The starting design is a 124-residue nanobody set against a helical surface of a DUF465 domain-containing protein from Acidithiobacillaceae.

Target sequence: MQTEHQDLKKEFPQLAARMDVLQQSNAHFAKAFDEFNALTAEIEHIERNDAATGESVLEQMKKRRLALKDEIYQIASA

Starting nanobody: DVQLVESGGGLVQPGGSLRLSCAASGFILFYRIRSWFRQAPGKEREFIGAINWRDGTTYYAVSEKGRFTISRDNSKNTLYLQMNSLRPEDTAVYYCAAGVNPNRAPDVDAVHYWGQGTLVTVSS

Predicted structure:
């Protein structure tokens, strides 16, 4: 079960149904959604356990996650 | 920014062996599903196998019969494909790939980054 998938659909409930459809019908959207969820899980893991990960790497991950969120929103809201 | 560069391709006789390398650079460490694909002339890209960089677990296409072995060198951020008992039908461009979803490793549409490919020619 992927609880992190629910963050975007919880944050944008008006778009949740459209996101469900896009995950099945648009390969580019599905790939971006997969990457967003994977980054979210990794960032949360690092922040919960972080003594070994550099802040520059974590910042790069957060920047990528934000870019993916913007892209996902743009596609789903079009 | 992520870059994947394959090397080690070339001409080899039937029955021979070859080891391909894929050097990765940039923000590659997050893209932990690393894979080999190949594309023969006139065919679609075919999954060979993958490794999960996090734990080293390998898995191979169902059709693979143990002639190919995937390995890695963490210190060089390099993926390898050892190919043994090569046959003319193994002639193809071999691609290294990176992604995030282990359940979609064989799916070309789930690949986030591709290398440029390296040509392997098996002929007598």
């Amino acid at each position: 079960m992927q609880t992190e998938h629910q963050d975007l659909k919880k944050e944008f409930p008006q778009l949740a149904a459209r996101m469900d459809v896009l995950q099945q019908s648009n390969a580019h959207f599905a790939k971006a959604f997969d990457e967003f969820n994977a980054l979210t899980a990794e960032i949360e893991h690092i922040e919960r356990n972080d003594a070994a990960t550099g802040e520059s790497v974590l910042e790069q991950m957060k920047k990528r996650r934000l870019a993916l969120k913007d892209e996902i929103y743009q596609i789903a809201s079009a | 920014d992520v870059q994947l560069v394959e090397s080690g391709g070339g001409l080899v006789q039937p029955g021979g062996s070859l080891r391909l390398s894929c050097a990765a650079s940039g923000f590659i460490l997050f893209y932990r599903i690393r894979s080999w694909f190949r594309q023969a002339p006139g065919k679609e890209r075919e999954f060979i196998g993958a490794i999960n960089w996090r734990d080293g677990t390998t898995y191979y296409a169902v059709s693979e019969k143990g002639r190919f072995t995937i390995s890695r060198d963490n210190s060089k951020n390099t993926l390898y494909l050892q190919m043994n008992s090569l046959r003319p039908e193994d002639t193809a461009v071999y691609y290294c790939a990176a992604g995030v979803n282990p359940n979609r490793a064989p799916d070309v549409d789930a690949v986030h980054y591709w290398g440029q490919g390296t040509l392997v020619t098996v002929s007598s």

Numbering is sequential along each chain and follows no antibody scheme. All structures and outcomes here come from prediction, with nothing measured.

In the binder's CDR1, F27 rests on target Q60 and M61, F30 lies across target E35, A38 and L39, and Y31 hydrogen-bonds to E35. Binder R32 and, from CDR2, R54 form salt bridges with target E42.

In CDR3, V100 sits against target D34 and A38, while N101 hydrogen-bonds to D34 and R104 pairs with its charge. Binder D109 touches target A27, and the backbone of binder V111 hydrogen-bonds to target K31. Binder H112 lies against K31 and E35, hydrogen-bonding to the latter. This design is the first lead.

## Candidate 1: F30M+H112R

Under F30M+H112R, the interface is predicted to become weaker. Flexible side chains replace the rings that meet target E35, and no reliable pose emerges. Arginine complements E35 in charge but may miss the hydrogen bond that histidine makes. Its effect cannot be separated from the methionine's.

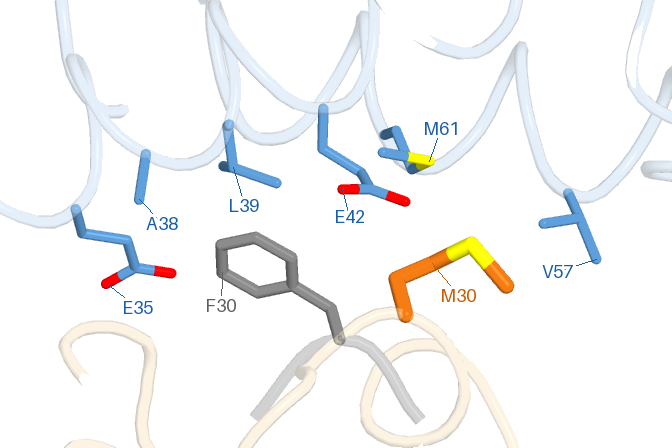
F30M near target E35, A38 and L39, with the old side chain gray, the new one orange and target residues blue. Here and below, any dashes link polar atoms that lie close in one sampled model; the description keeps to bonds found in a majority of the models.

## Candidate 2: V111E+H112K

The V111E+H112K variant's predicted binding falls far short of the current lead's. Its placement is uncertain. Binder V111 bonds to target K31 through its backbone, which glutamate could also do, but adjacent new charges may unsettle this stretch of CDR3.

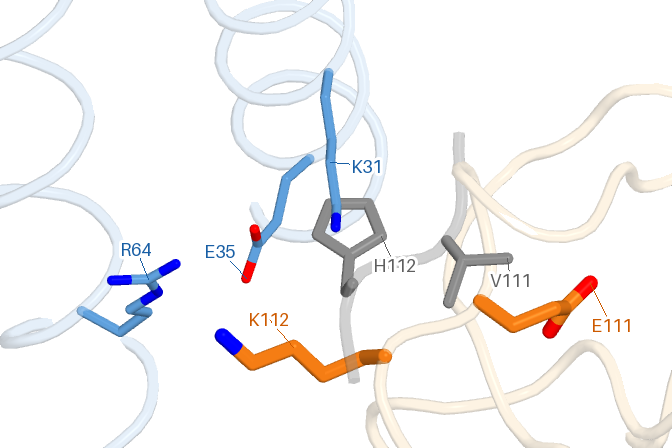
V111E+H112K beside target K31, E35 and R64.

## Candidate 3: V100K+H112Y

Here V100K+H112Y is examined, and modelled binding is diminished. A long cation replaces the compact valine against target D34 and A38, and a larger ring replaces histidine against K31 and E35. Crowding is plausible, though there is no dependable pose to confirm it.

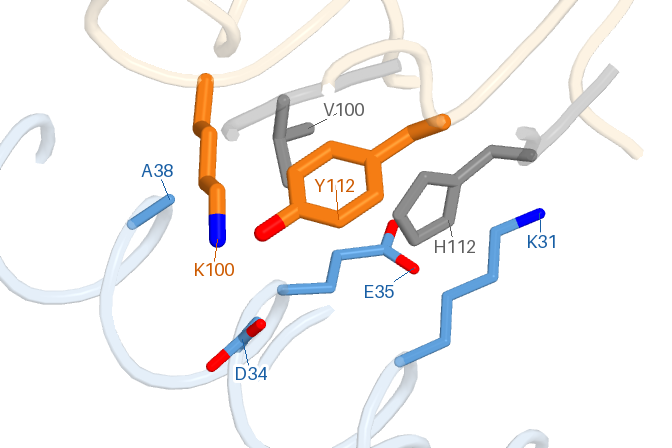
V100K+H112Y with target K31, D34, E35 and A38.

## Candidate 4: V100Y+H112R

Predicted affinity following V100Y+H112R turns out lower. The same binder positions grow larger, and again the complex is poorly defined. Offering a positive charge to target E35 is apparently not enough to make up for changing these shapes.

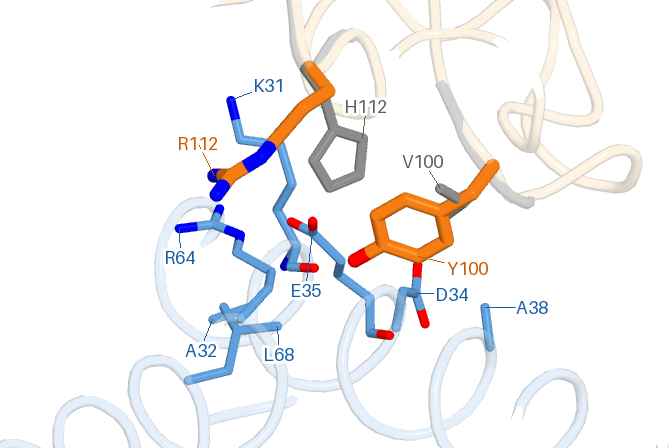
V100Y+H112R laid onto the earlier design's pose, near target K31, D34, E35 and A38.

## Candidate 5: D109V+H112D

Given D109V+H112D, computed binding drops. Valine removes a charge near target A27, while aspartate would put an acid where histidine bonds to target E35. Repulsion there is a reasonable guess, but the new contacts are unresolved and either substitution could contribute.

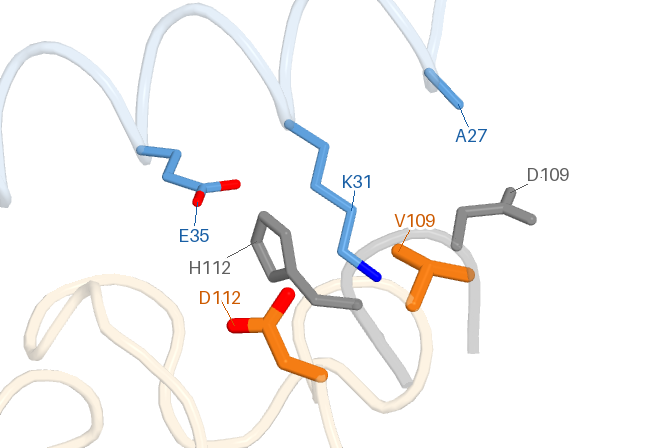
D109V+H112D near target A27, K31 and E35.

## Candidate 6: R32H+V100R

Under R32H+V100R, the interface is expected to weaken. Histidine is shorter than arginine and mostly neutral, so it probably gives up the salt bridge to target E42. Arginine may also fit poorly in valine's place against target D34 and A38. No trustworthy pose is available to check either idea.

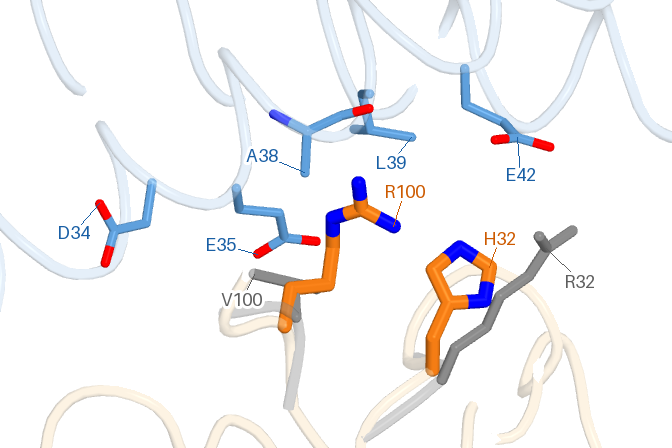
R32H+V100R laid onto the earlier design's pose, near target D34, A38 and E42.

## Candidate 7: D109N

The D109N variant's predicted binding parallels that of the current lead. Aspartate rests on target A27, whereas the similarly sized, neutral asparagine only grazes A27 and K31. The charge seems to matter little here, and the starting design remains the lead.

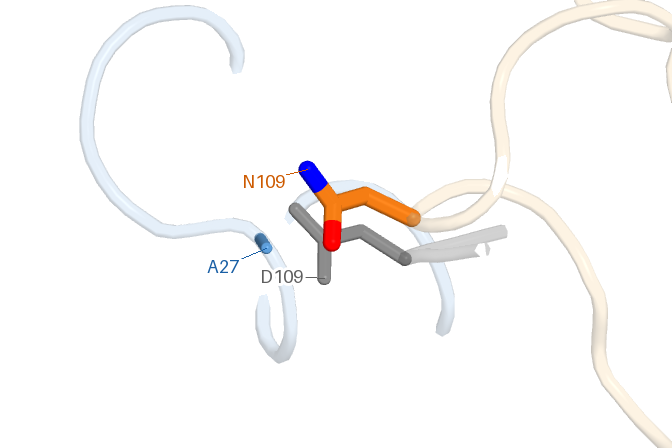
D109N beside target A27.

## Candidate 8: F30V

Here F30V is examined, and predicted binding is enhanced. Phenylalanine covers target E35, A38 and L39, while valine sits along the helix on A38, L39 and E42. A small branched side chain may fit this surface more closely. Binder D109 loses its packing against target A27, apparently a tolerable loss. F30V is carried forward.

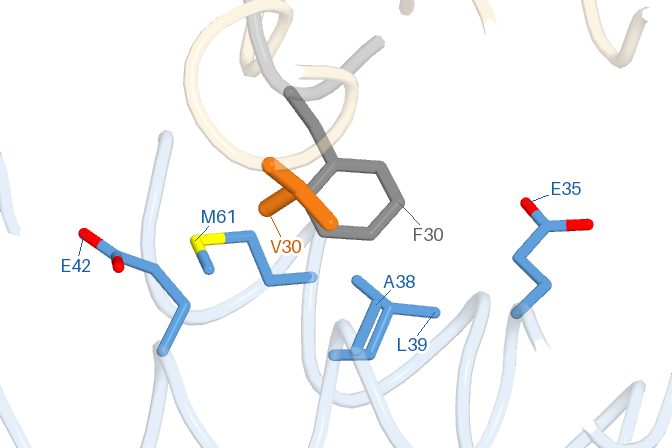
F30V among target E35, A38, L39 and E42.

## Candidate 9: V100Y+Y113M

Computed affinity following V100Y+Y113M turns out far lower. In the current lead, V100 lies against target D34 and A38, and Y113 only brushes target E35 and R64. The variant has no well-defined pose. Every candidate so far that enlarges position 100 fares worse, suggesting limited room, although each carries a second substitution.

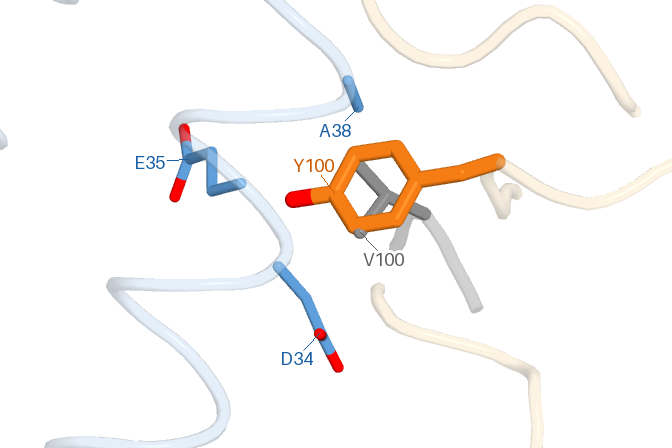
V100Y with target D34, E35 and A38.

## Candidate 10: D109E+A110Q

Given D109E+A110Q, predicted binding rises. The old residues only skim target K31. Now binder E109 hydrogen-bonds to K31 through its own backbone, and Q110 lightly touches target A27 and K31. The gain may therefore reflect a better seated loop, with neither substitution isolated. Both join F30V in the current lead.

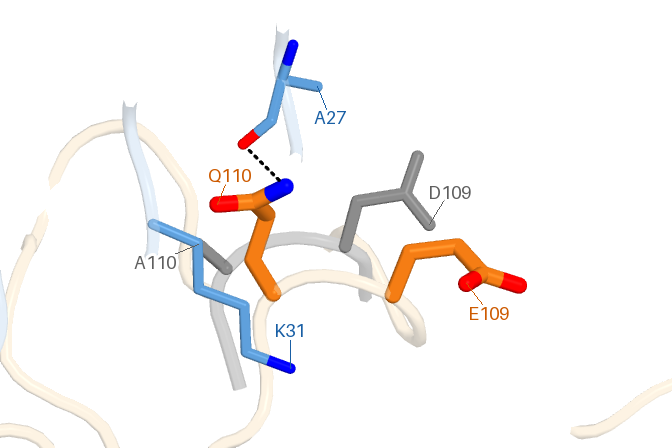
D109E+A110Q beside target A27 and K31.

## Candidate 11: V30I

Under V30I, the modelled interface becomes weaker. Isoleucine meets target A38, L39 and E42 just as valine does, but contacts change elsewhere. Binder L29 and N101 gain packing on target E42 and D34, respectively, while binder F27 loses its packing on target Q60 and E109 its backbone bond to target K31. The extra carbon may shift how the whole nanobody sits. Valine stays.

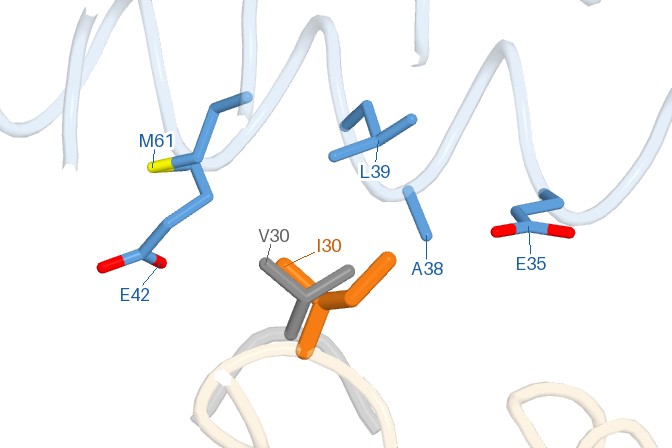
V30I among target A38, L39 and E42.

## Candidate 12: Y31F+E109D

In predicted binding, the Y31F+E109D variant greatly underperforms the current lead. Phenylalanine still lies against target E35 but lacks the hydroxyl that hydrogen-bonds to it. Binder position 109 also loses its backbone bond to target K31. Covering a carboxylate while removing its hydrogen-bond partner is probably costly, though this pair alone cannot assign the loss.

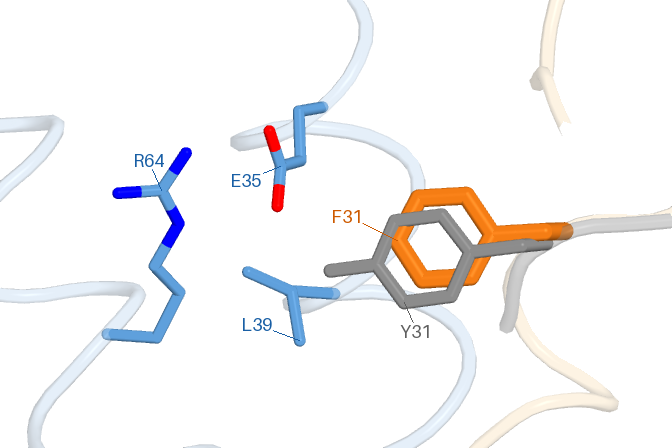
Y31F near target E35, L39 and R64.

## Candidate 13: N101L+R104D

Here N101L+R104D is examined, and computed binding is sharply diminished. Leucine touches target D34 but cannot hydrogen-bond to it as asparagine does. Binder R104, which by now only grazes target Q23 and A30, becomes an aspartate with no persistent contact. Binder H112 gains a bond to the backbone of target K31. The lost bond and the added negative charge near an acidic surface may together outweigh that gain.

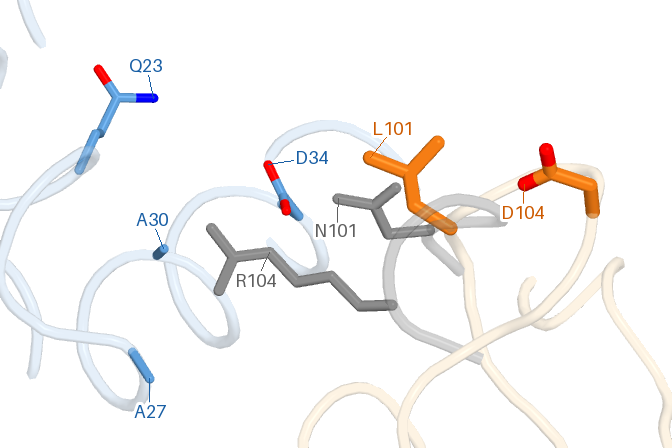
N101L+R104D with target Q23, A27, A30 and D34.

## Candidate 14: Y31K

Predicted affinity following Y31K turns out far lower. Lysine could in principle pair with target E35, yet the variant finds no reliable placement. This single substitution suggests that E35 is better served by tyrosine's ring and precisely held hydroxyl than by a flexible cation.

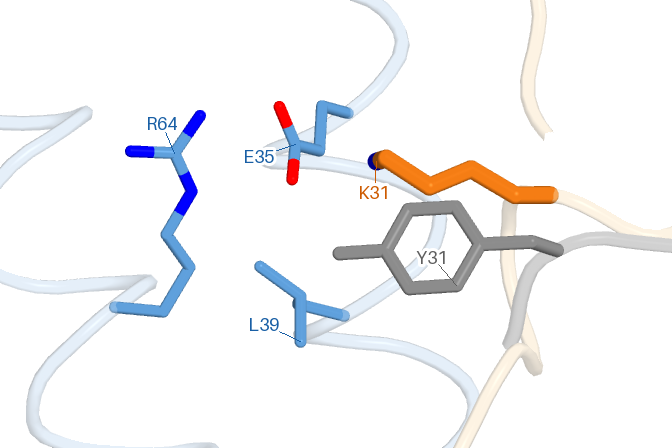
Y31K laid onto the earlier design's pose, near target E35, L39 and R64.

## Candidate 15: F27Y+R32K

Given F27Y+R32K, modelled binding rises. Tyrosine rests on target L39, Q60 and M61, as phenylalanine does just before it, and lysine keeps the salt bridge to target E42. These unchanged contacts do not explain the gain. Both conservative substitutions enter the current lead.

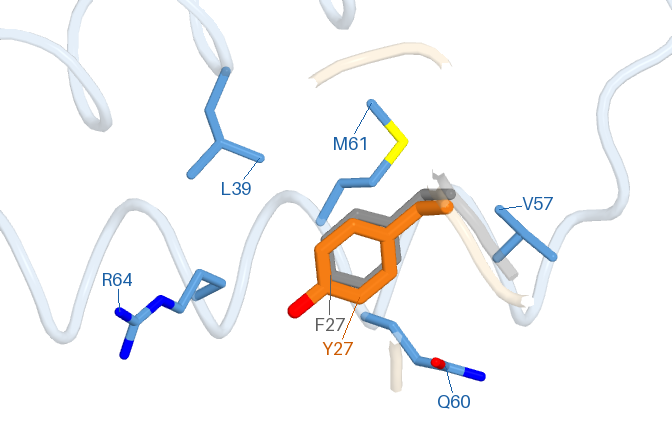
F27Y against target L39, Q60 and M61.

## Candidate 16: E109D

Under E109D, the interface is predicted to become neither stronger nor weaker. The shorter acid keeps the backbone hydrogen bond to target K31, and E109 is retained. This tolerance points toward Y31F as the main cost in candidate 12, though the background differs.

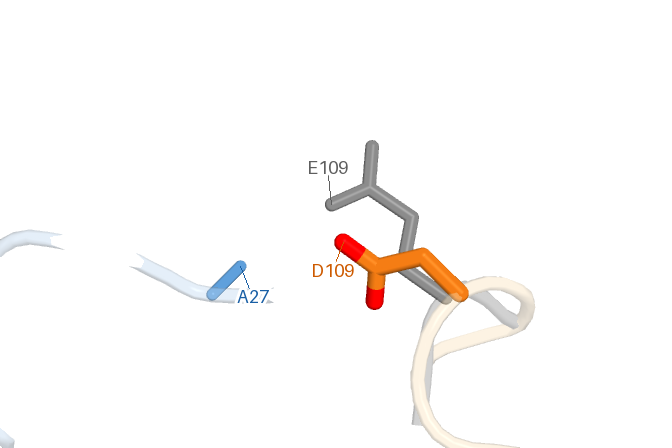
E109D beside target A27.

## Candidate 17: Y27F+Q110A

The Y27F+Q110A variant underperforms the current lead in predicted binding. Phenylalanine keeps the packing on target L39, Q60 and M61. Binder Q110, however, now hydrogen-bonds to the backbone of target A27, whereas alanine merely brushes target K31. Losing that bond is a plausible cause, and the missing tyrosine hydroxyl may also matter.

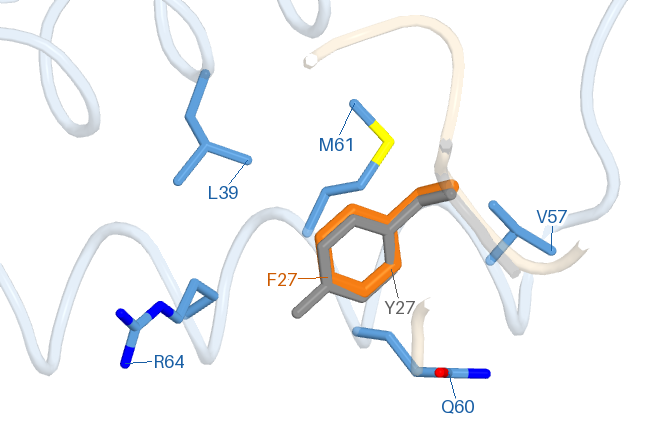
Y27F against target L39, Q60 and M61.

## The final lead

The best design is candidate 15, which carries F27Y+F30V+R32K+D109E+A110Q. Its predicted binding is far better than the starting design's, with moderate confidence in the modelled interface.

Final nanobody: DVQLVESGGGLVQPGGSLRLSCAASGYILVYKIRSWFRQAPGKEREFIGAINWRDGTTYYAVSEKGRFTISRDNSKNTLYLQMNSLRPEDTAVYYCAAGVNPNRAPDVEQVHYWGQGTLVTVSS

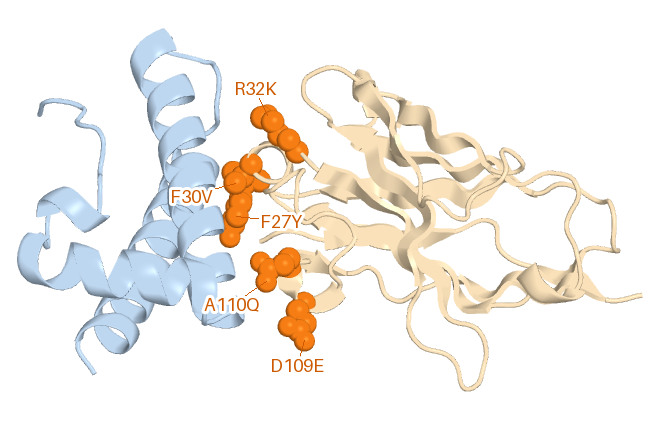
The final complex, with the target pale blue, the binder pale orange and side chains that differ from the start as orange spheres.

## What this target wants

The predictions favor a binder that meets the target's acidic helix face with well-placed polar groups: tyrosine at binder position 31 for target E35, asparagine at 101 for D34, and a cation at 32 for E42. Histidine at 112 also bonds to E35 and appears worth keeping, although it is only ever changed alongside another residue.

Around target A38, they favor compact hydrophobic side chains. Valine ranks above phenylalanine and isoleucine at binder position 30, and valine seems to suit 100 too. At the edges, the preferred design has an aromatic ring at 27 on target L39, Q60 and M61, glutamine at 110 reaching the backbone of target A27, and backbone bonds from 109 and 111 to target K31. Position 109 tolerates similar polar side chains.

The predictions argue most directly against replacing binder Y31 or enlarging V30. On the weaker evidence of paired substitutions, they also disfavor bulk at 100, new charges at 111 and 112, and a hydrophobic residue at 101 combined with an acid at 104.